A tyrosine sits on a helix of the target, with a cysteine, a glutamine and several basic residues nearby. The target is an HTH cro/C1-type domain-containing protein from Oscillospiraceae, and the binder is an antibody Fv. All structures and binding effects here are computed, not measured.

Target: MKKEIRIPAYKRIWCKIRYYQQLNDITNETLAKYLNISVRTLSTYDKDAKNLTLGSIDGFLYNTGLSLEQLNTL

Starting antibody: VH: QVQLQQSGAELMKPGASVKISCKATGYPITFAGIAWVKQRPGHGLEWIGEIEPYRGTTNYNEKFKGKATFTADTSSNTAYMQLSSLTSEDSAVYYCARMLLGTHAFLYWGQGTTLTVSS VL: DIQMTQTTSSLSASLGDRVTISCRASQDISSYLNWYQQKPDGTVKLLIYYTNLLHSGVPSRFSGSGSGTDYSLTISNLEQEDIATYFCQQGDSKPYTFGGGTKLEIK

Here is the predicted structure of the unmutated complex.
């Protein structure tokens, strides 16, 4: 029988953050600054974003001017 | 506005080499990887490989190693693919595309370059 | 290499219909599944990335679903401009691979 596996919320949000970054030509250095993480951590989250914090997401929203609702509808 | 503008159609003889260009406008090519894709009539799409211009890193599909070579010129904002030792099997439409990090989707596509290899 | 299979190569429907295009991977691709539209003139555009995330500017009548090895693209309320070939592509592991395409025609 096929298992139904939902996409984790943190993975969906991370994919949208990377999508926004690339649509707006934001450098990795600037994105890391917005998220208050290292550039190396960006690559870590590309593989597994389980440790992406609400604090980092809030920093991203603050610096981009997006609401949480806008990020979610990307 | 992001655009990938490819060089024009090519008619080549077997054994020759060709270089297809992919000029990006609206963003510096160092911001994202550039993928190359082959489409033969009546066949699907094949990923040839990619170049990450910020590091100069290339990754080739094993099927195309020795056939395709990727380069990028950041001063002209242009990526290139060279195809060597052309045969009729190389007749196809070739696309360049800007890659998304993380998901490896192909975000923006060039208009395609038709290559015809005939005797 | 991961094989991507779109068993339906051609599909005919009426304006206003809802259609579903299937895509199957030869192994689990962990939702790294993207969808593209190729118009008859050869123009290719991203529709859906990472299973169900809609690319900017794509109408909301396009949606994606699936997990593991089985994925689908749904187009609701078909319009004339939806005449195209639709491709799935896995982004899980290199070499990235595409399905064979599903050509959509409006009767």
């Amino acid at each position: 029988m096929k298992k139904e596996i939902r996409i984790p919320a943190y993975k969906r949000i991370w994919c949208k953050i990377r999508y926004y970054q690339q649509l707006n030509d934001i450098t990795n250095e600037t994105l890391a600054k917005y998220l208050n993480i290292s550039v190396r951590t960006l690559s870590t989250y590309d593989k597994d974003a389980k440790n992406l914090t609400l604090g980092s997401i809030d920093g991203f929203l603050y610096n981009t001017g997006l609401s949480l609702e806008q990020l979610n509808t990307l | 506005q992001v655009q990938l503008q490819q060089s024009g159609a090519e008619l080549m003889k077997p054994g020759a080499s060709v270089k297809i260009s992919c000029k990006a406008t609206g963003y510096p090519i160092t911001f994202a990887g550039i993928a190359w894709v082959k489409q033969r009539p009546g066949h699907g799409l094949e990923w040839i490989g990619e170049i990450e211009p910020y590091r100069g890193t290339t990754n080739y599909n094993e099927k195309f190693k020795g056939k395709a070579t990727f380069t990028a010129d950041t001063s002209s904002n242009t990526a290139y693919m060279q195809l060597s030792s052309l045969t009729s099997e190389d007749s196809a439409v070739y696309y360049c595309a800007r890659m998304l990090l993380g998901t490896h989707a192909f975000l923006y596509w060039g208009q395609g370059t038709t290559l015809t290899v005939s005797s | 290499d991961i094989q991507m299979t779109q068993t339906t190569s051609s599909l005919s429907a009426s304006l206003g219909d809802r259609v579903t295009i299937s895509c199957r991977a030869s192994q689990d691709i962990s939702s790294y599944l993207n969808w593209y539209q190729q118009k008859p003139d050869g123009t290719v555009k991203l529709l859906i990335y990472y299973t169900n995330l809609l690319h900017s500017g794509v109408p909301s009548r396009f949606s994606g679903s699936g997990s593991g090895t089985d994925y689908s693209l749904t187009i609701s309320n078909l319009e004339q401009e939806d005449i195209a070939t639709y491709f799935c592509q896995q982004g899980d592991s290199k070499p990235y691979t595409f399905g064979g395409g599903t050509k959509l025609e409006i009767k």

Numbering is sequential along each chain. Antibody residues are marked heavy-chain or light-chain, and unmarked residues belong to the target. Each mutant is made from, and compared with, the best design so far.

## Mutant 1

Problem: In CDR-H3, heavy-chain Leu100 packs against Tyr19 and Gln22, while heavy-chain Leu101 meets Arg18 and hydrogen-bonds to Gln22 through its backbone. Is predicted binding stronger or weaker with heavy-chain Leu100Arg + Leu101Asn?

Solution: It is predicted to be far weaker. No reliable complex emerges, probably because polar side chains replace two leucines covering the helix surface.

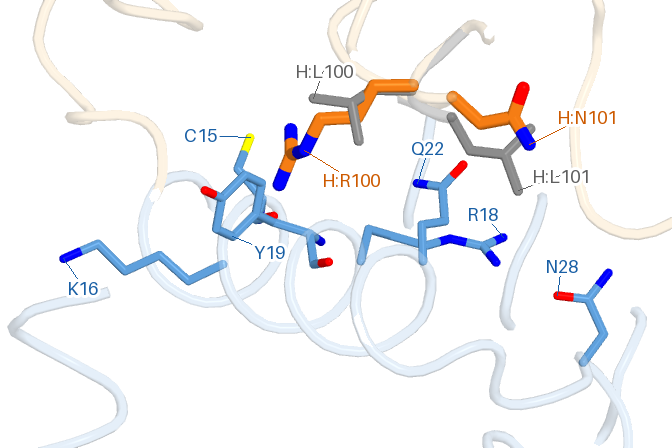
Heavy-chain Leu100Arg + Leu101Asn overlaid on the earlier pose near Arg18, Tyr19 and Gln22, with old side chains gray, new ones orange and target residues blue. The close-ups each come from a single predicted structure, whose polar contacts are dashed; some don't hold up in repeat predictions, and the text doesn't count them.

## Mutant 2

Problem: Heavy-chain Pro28 has no steady contact, heavy-chain Leu101 meets Arg18 and Gln22, and light-chain Ser31 touches Ile7. How does heavy-chain Pro28Lys + Leu101Ile with light-chain Ser31Tyr affect predicted recognition?

Solution: It improves, and all three substitutions are carried forward. The lysine's backbone hydrogen-bonds to Asp25, while the isoleucine and tyrosine keep their predecessors' contacts. Heavy-chain Arg98 also packs against Gln22, and light-chain Leu53 against Arg12. The gain may come from adding contacts while preserving hydrophobic ones, but no single substitution can be credited.

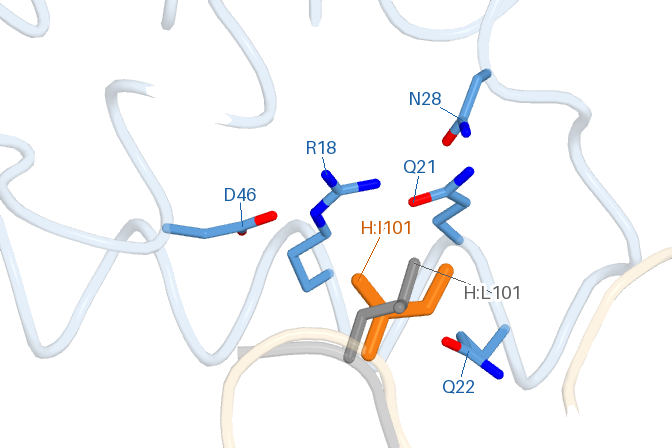
Heavy-chain Leu101Ile beside Arg18 and Gln22.

## Mutant 3

Problem: Heavy-chain Leu100 and the framework residue light-chain Tyr49 both rest against Tyr19. Explain briefly how heavy-chain Leu100Arg with light-chain Tyr49Thr changes predicted binding.

Solution: It erodes predicted binding severely, leaving no dependable pose. Tyr19 plausibly loses two packing partners at once, and the arginine brings positive charge toward an already basic helix.

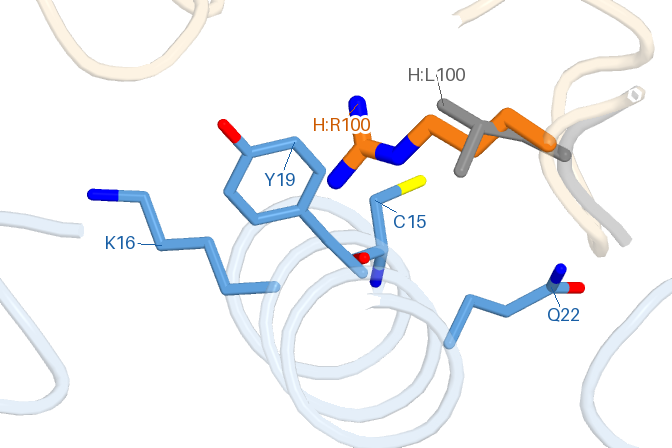
Heavy-chain Leu100Arg overlaid on the earlier pose near Lys16, Tyr19 and Gln22.

## Mutant 4

Problem: Heavy-chain Tyr27 grazes Asp25, light-chain Leu54 grazes Leu74, and light-chain His55 packs against and hydrogen-bonds to Tyr19. Does heavy-chain Tyr27Phe with light-chain Leu54Glu + His55Tyr weaken or strengthen modelled binding?

Solution: It weakens modelled binding. The phenylalanine remains peripheral, and the glutamate gains a salt bridge to Arg12 and a backbone hydrogen bond to Lys16. However, the new tyrosine loses the histidine's hydrogen bond, light-chain Tyr49 stops packing against Tyr19, and two neighbours leave Cys15. These losses seem to outweigh the gains.

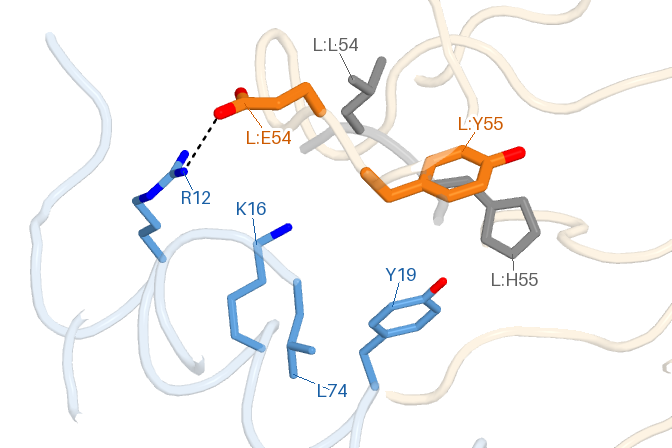
Light-chain Leu54Glu + His55Tyr near Arg12, Lys16 and Tyr19.

## Mutant 5

Problem: Heavy-chain Phe31 lies against Asp25 and Thr27, and the backbone of heavy-chain Met99 hydrogen-bonds to Gln22. Would one anticipate poorer predicted binding from heavy-chain Phe31Ser + Met99Lys?

Solution: No, comparable binding is predicted, and the best design so far stays. The serine trades packing for a hydrogen bond to Asp25, perhaps an even exchange. The lysine keeps the backbone bond, which needs no particular side chain.

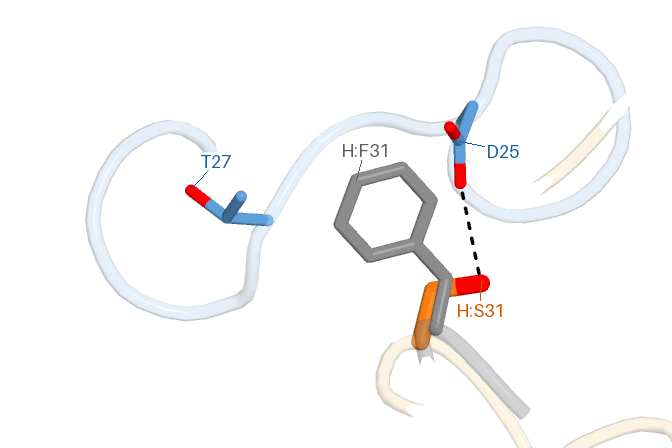
Heavy-chain Phe31Ser beside Asp25 and Thr27.

## Mutant 6

Problem: Light-chain Tyr49 contacts Tyr19, and light-chain Leu53 contacts Arg12. Is the antibody predicted to be a worse binder after light-chain Tyr49Thr + Leu53Ile?

Solution: Yes, it is predicted to be much worse, with no trustworthy pose. Threonine may be too short to replace the aromatic ring, although the differently branched isoleucine could also contribute.

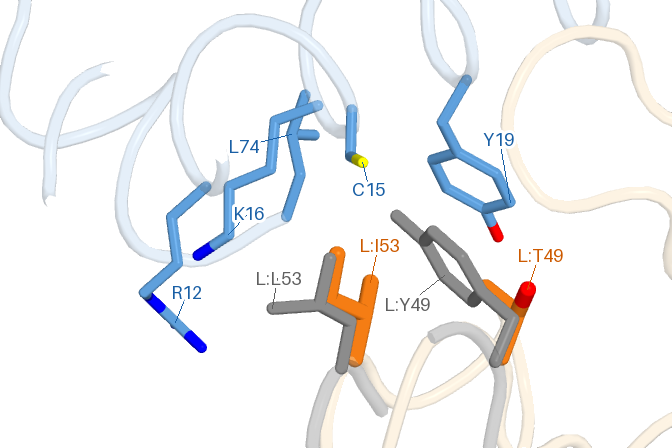
Light-chain Tyr49Thr + Leu53Ile near Arg12, Lys16 and Tyr19.

## Mutant 7

Problem: Heavy-chain Ile101 meets Arg18 and Gln22, heavy-chain Gly102 skims Asp46, and light-chain Tyr31 touches Ile7. Which word fits predicted binding after heavy-chain Ile101Asn + Gly102Arg with light-chain Tyr31Asn: stronger or weaker?

Solution: Weaker, by a wide predicted margin. The complex cannot be placed reliably. Two packing side chains become small and polar, and the arginine may crowd the space near Arg18.

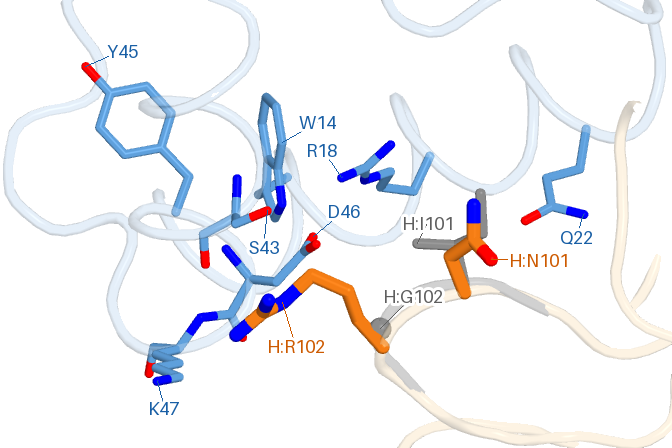
Heavy-chain Ile101Asn + Gly102Arg overlaid on the earlier pose near Arg18, Gln22 and Asp46.

## Mutant 8

Problem: Heavy-chain Phe31 covers Asp25 and Thr27, while heavy-chain Leu100 and Ile101 span Arg18, Tyr19 and Gln22. What happens to modelled recognition with heavy-chain Phe31Tyr + Leu100Asn + Ile101Thr?

Solution: It suffers badly, and the pose is uncertain. As in mutant 1, both hydrophobic CDR-H3 residues turn polar, a likelier cause than the added hydroxyl on the ring.

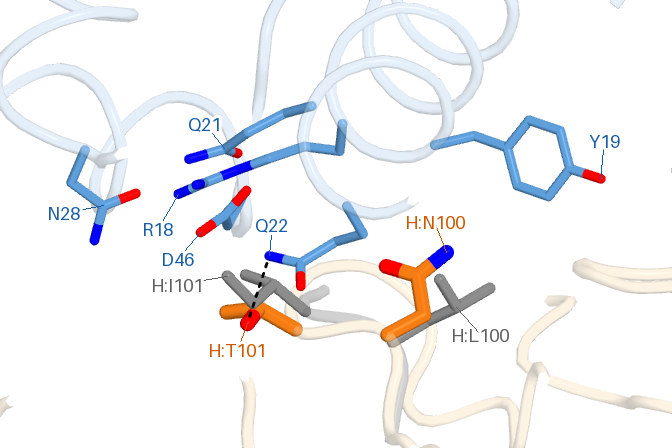
Heavy-chain Leu100Asn + Ile101Thr near Arg18, Tyr19 and Gln22.

## Mutant 9

Problem: Light-chain Tyr32 packs against and hydrogen-bonds to Lys11, light-chain Thr51 touches Ile7, and light-chain Leu53 touches Arg12. What does light-chain Tyr32Arg + Thr51Asp + Leu53Val do to computed binding?

Solution: It erodes computed binding sharply, and no convincing complex forms. Arginine may repel Lys11, aspartate is a poor partner for hydrophobic Ile7, and valine shortens a packing side chain. Their effects cannot be separated.

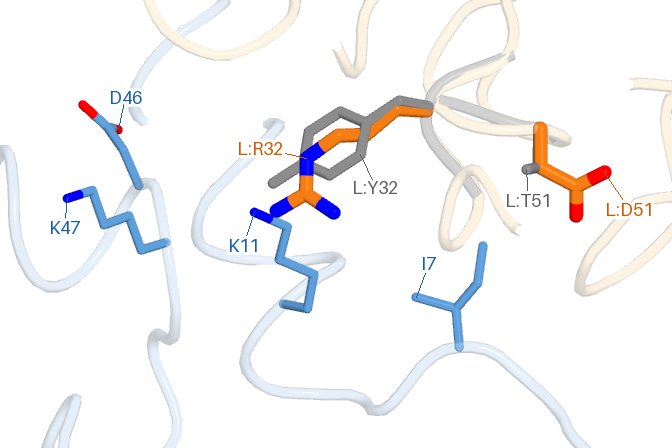
Light-chain Tyr32Arg + Thr51Asp overlaid on the earlier pose near Ile7 and Lys11.

## Mutant 10

Problem: Heavy-chain Leu100 contacts Tyr19 and Gln22, and light-chain Tyr50 spans Ile7, Lys11 and Cys15. Is heavy-chain Leu100Ala with light-chain Tyr50Asn expected to weaken or strengthen binding?

Solution: It is expected to weaken it greatly. The model finds no secure pose, presumably because both substitutions remove nonpolar bulk from the interface.

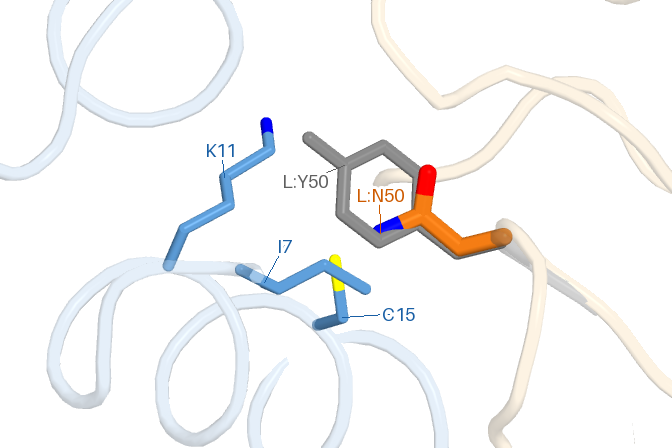
Light-chain Tyr50Asn overlaid on the earlier pose near Ile7, Lys11 and Cys15.

## Mutant 11

Problem: Heavy-chain Arg98 forms a salt bridge with Asp25 and hydrogen-bonds to the Gln22 backbone. Heavy-chain Ile101 meets Arg18 and Gln22, and the backbone of light-chain Ser56 hydrogen-bonds to Tyr19. Should one anticipate poorer modelled binding from heavy-chain Arg98Gly + Ile101Arg with light-chain Ser56Thr?

Solution: Yes, weaker binding is predicted. The glycine makes no steady contact, and the new arginine keeps a backbone bond to Gln22 but puts like charge beside Arg18. The threonine retains the Tyr19 bond and reaches Leu23, so the two charge changes are the likelier cause.

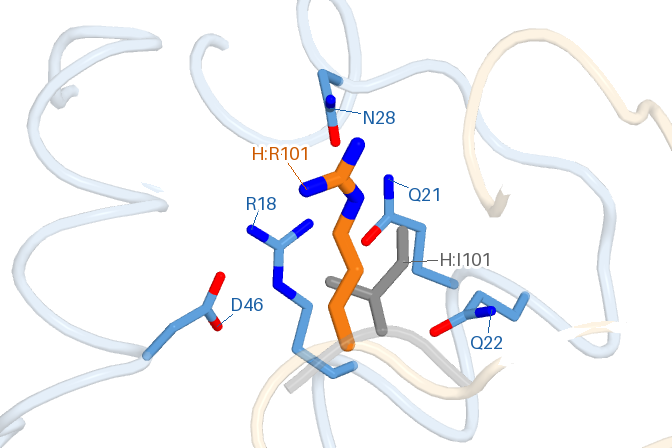
Heavy-chain Ile101Arg beside Arg18 and Gln22.

## Mutant 12

Problem: Light-chain Asn52 only brushes Ile7, while light-chain His55 packs against and hydrogen-bonds to Tyr19. Does light-chain Asn52Tyr + His55Tyr make a worse binder in the model?

Solution: Yes, a far worse one is predicted, without a credible pose. The histidine's bond to Tyr19 may be lost again, as in mutant 4, and a ring near Ile7 may be too bulky.

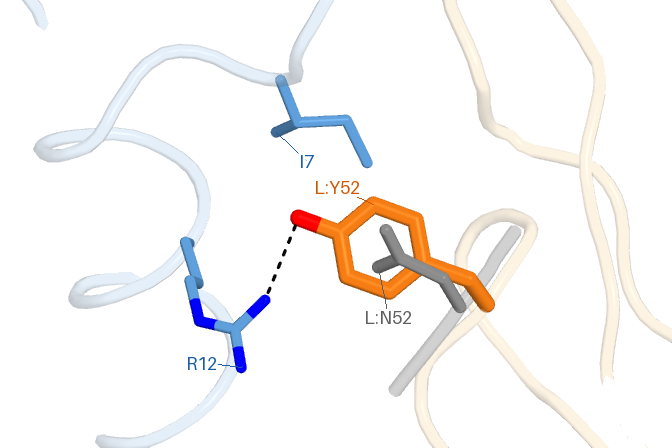
Light-chain Asn52Tyr near Ile7 and Arg12.

## Mutant 13

Problem: Heavy-chain Phe31 covers Asp25 and Thr27, heavy-chain Leu100 contacts Tyr19 and Gln22, and light-chain Asn52 brushes Ile7. Is predicted binding stronger or weaker for heavy-chain Phe31Tyr + Leu100Val with light-chain Asn52Val?

Solution: It is predicted to be weaker. The tyrosine keeps the ring's contacts and the light-chain valine packs against Ile7, but the heavy-chain valine scarcely reaches Tyr19 or Gln22. Heavy-chain Met99 and Ile101 also lose their backbone bonds to Gln22. Leucine's length, as well as its hydrophobicity, appears to help seat this loop.

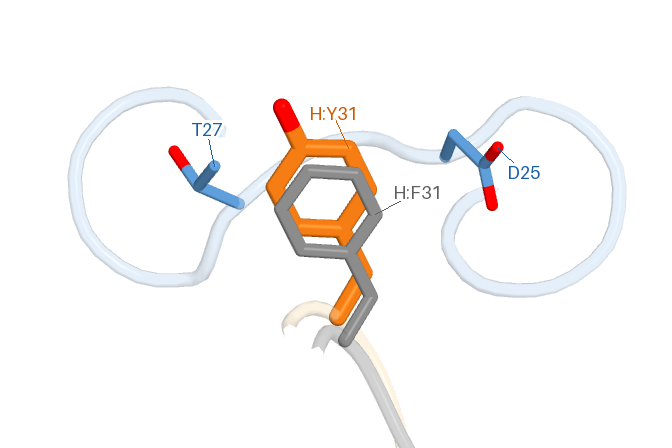
Heavy-chain Phe31Tyr beside Asp25 and Thr27.

## Mutant 14

Problem: Light-chain Tyr49 and Ser56 engage Tyr19, and light-chain Tyr50 spans Ile7, Lys11 and Cys15. How is recognition expected to respond to light-chain Tyr49Lys + Tyr50Leu + Ser56Pro?

Solution: It suffers. The leucine keeps the tyrosine's partners and adds Arg12, but the lysine and proline hardly touch Tyr19, and proline has no backbone NH to donate. Light-chain His55 loses its hydrogen bond too, suggesting that the loosened hold on Tyr19 is responsible.

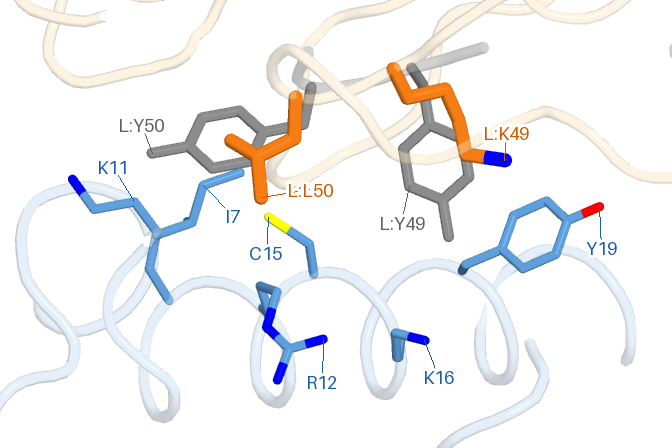
Light-chain Tyr49Lys + Tyr50Leu near Ile7, Arg12, Cys15 and Tyr19.

## Mutant 15

Problem: Heavy-chain Phe31 covers Asp25 and Thr27, heavy-chain Tyr54 has no lasting contact, and light-chain Asn52 brushes Ile7. Briefly, how does heavy-chain Phe31Tyr + Tyr54Lys with light-chain Asn52Ile change predicted binding?

Solution: It boosts predicted binding, and all three are carried forward. The tyrosine stays against Asp25, the lysine forms a salt bridge with Glu29, and the isoleucine packs against Ile5, Ile7 and Arg12, although light-chain Leu53 leaves Arg12. Charge pairing and added hydrophobic contact could both help.

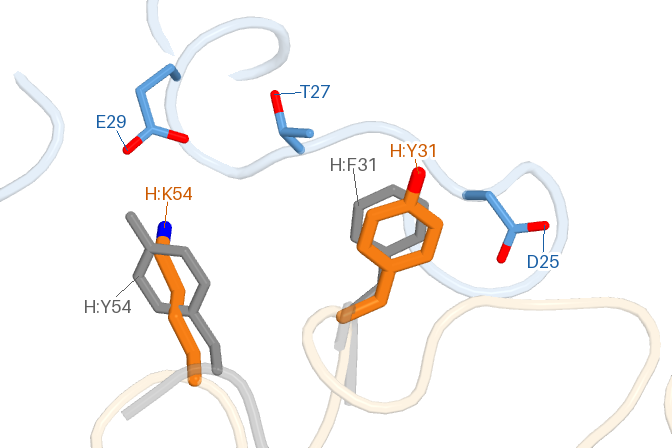
Heavy-chain Phe31Tyr + Tyr54Lys near Asp25, Thr27 and Glu29.

## Mutant 16

Problem: Light-chain Tyr49 packs against Tyr19, and the backbone of light-chain Ser56 hydrogen-bonds to it. Does light-chain Tyr49Glu + Ser56Tyr weaken or strengthen computed binding?

Solution: It weakens computed binding drastically, and no pose is dependable. Glutamate probably cannot replace the ring's packing, even near basic residues, and the new tyrosine may crowd Tyr19.

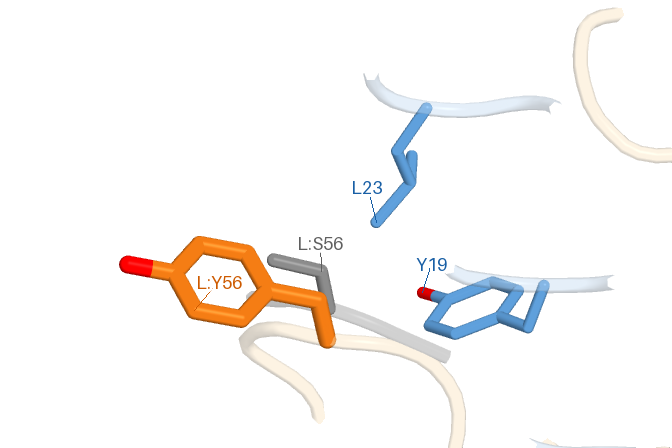
Light-chain Ser56Tyr near Tyr19 and Leu23.

## Mutant 17

Problem: Heavy-chain Tyr31 touches Asp25, heavy-chain Arg98 bonds to Asp25 and Gln22, and heavy-chain Leu107 rests on Leu23. Would one anticipate poorer predicted binding from heavy-chain Tyr31Ser + Arg98Leu + Leu107Asn?

Solution: Yes, much weaker binding is predicted. The serine hydrogen-bonds to Asp25 and touches Gln22, but the leucine makes no steady contact and the asparagine leaves Leu23, only grazing Tyr19. Since mutant 5 tolerates this serine, the lost salt bridge and hydrophobic contact are the likelier causes.

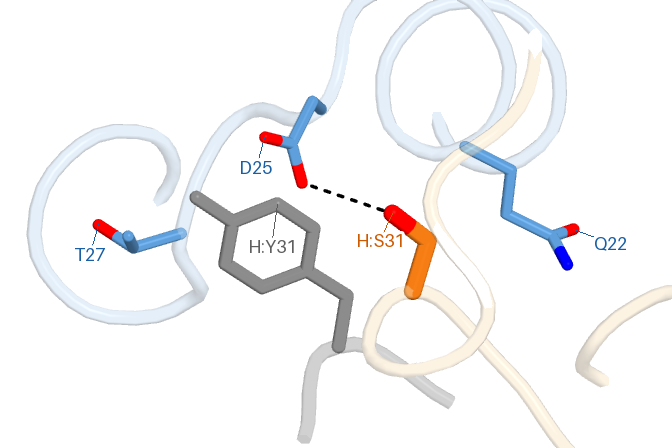
Heavy-chain Tyr31Ser near Gln22, Asp25 and Thr27.

## Mutant 18

Problem: Heavy-chain Gly102 skims Asp46, and light-chain Tyr50 spans Ile7, Lys11 and Cys15. Is the antibody predicted to be a worse binder after heavy-chain Gly102Val with light-chain Tyr50Leu?

Solution: No, it is predicted to bind better, and both substitutions are kept. The valine packs against Cys15 and Asp46, and the leucine adds Arg12 to the tyrosine's partners. Lys11 exchanges its hydrogen bond with light-chain Tyr32 for one with the light-chain Ser30 backbone. Closer nonpolar packing around Cys15 may explain the gain, with the partners of Tyr19 left in place, unlike in mutant 14.

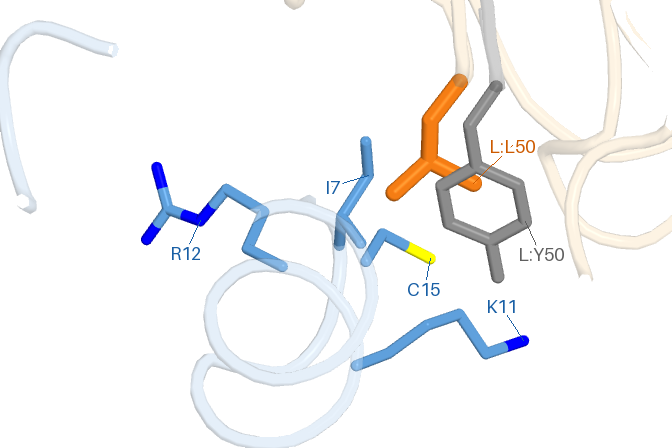
Light-chain Tyr50Leu beside Ile7, Lys11, Arg12 and Cys15.

## The overall best design

Mutant 18 is the best overall, with a confidently modelled interface and far better predicted binding than the start. It carries heavy-chain Pro28Lys + Phe31Tyr + Tyr54Lys + Leu101Ile + Gly102Val and light-chain Ser31Tyr + Tyr50Leu + Asn52Ile.

Final antibody: VH: QVQLQQSGAELMKPGASVKISCKATGYKITYAGIAWVKQRPGHGLEWIGEIEPKRGTTNYNEKFKGKATFTADTSSNTAYMQLSSLTSEDSAVYYCARMLIVTHAFLYWGQGTTLTVSS VL: DIQMTQTTSSLSASLGDRVTISCRASQDISYYLNWYQQKPDGTVKLLIYLTILLHSGVPSRFSGSGSGTDYSLTISNLEQEDIATYFCQQGDSKPYTFGGGTKLEIK

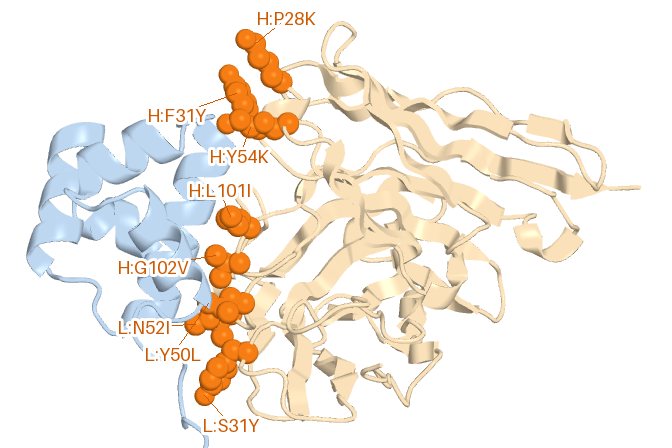
The whole final complex, with the target pale blue, the antibody pale orange and side chains that differ from the start as orange spheres.

## What the target wants

The predictions favor enclosing Tyr19 and Gln22. That takes a full-length leucine at heavy-chain 100, a hydrophobic residue such as isoleucine at heavy-chain 101, and the loop's backbone bonds to Gln22. On the light-chain side, it takes tyrosine at 49, histidine at 55 and a small residue at 56 that preserves the backbone bond to Tyr19.

Around Ile7, Arg12 and Cys15, they favor medium aliphatic side chains: leucine at light-chain 50, isoleucine at light-chain 52 and valine at heavy-chain 102. Light-chain Tyr31 and Tyr32 cover Ile7 and Lys11, and heavy-chain Leu107 covers Leu23. Asp25 suits the positive charge of heavy-chain Arg98, while heavy-chain 31 is more permissive. The two added lysines make no steady contacts in the final model, so their value is uncertain.

The predictions disfavor shrinking the core packing residues or making them polar, placing positive charge beside Lys11 or Arg18, and adding tyrosines at light-chain 52, 55 or 56. Because every mutant combines substitutions, these preferences are inferences from recurring patterns.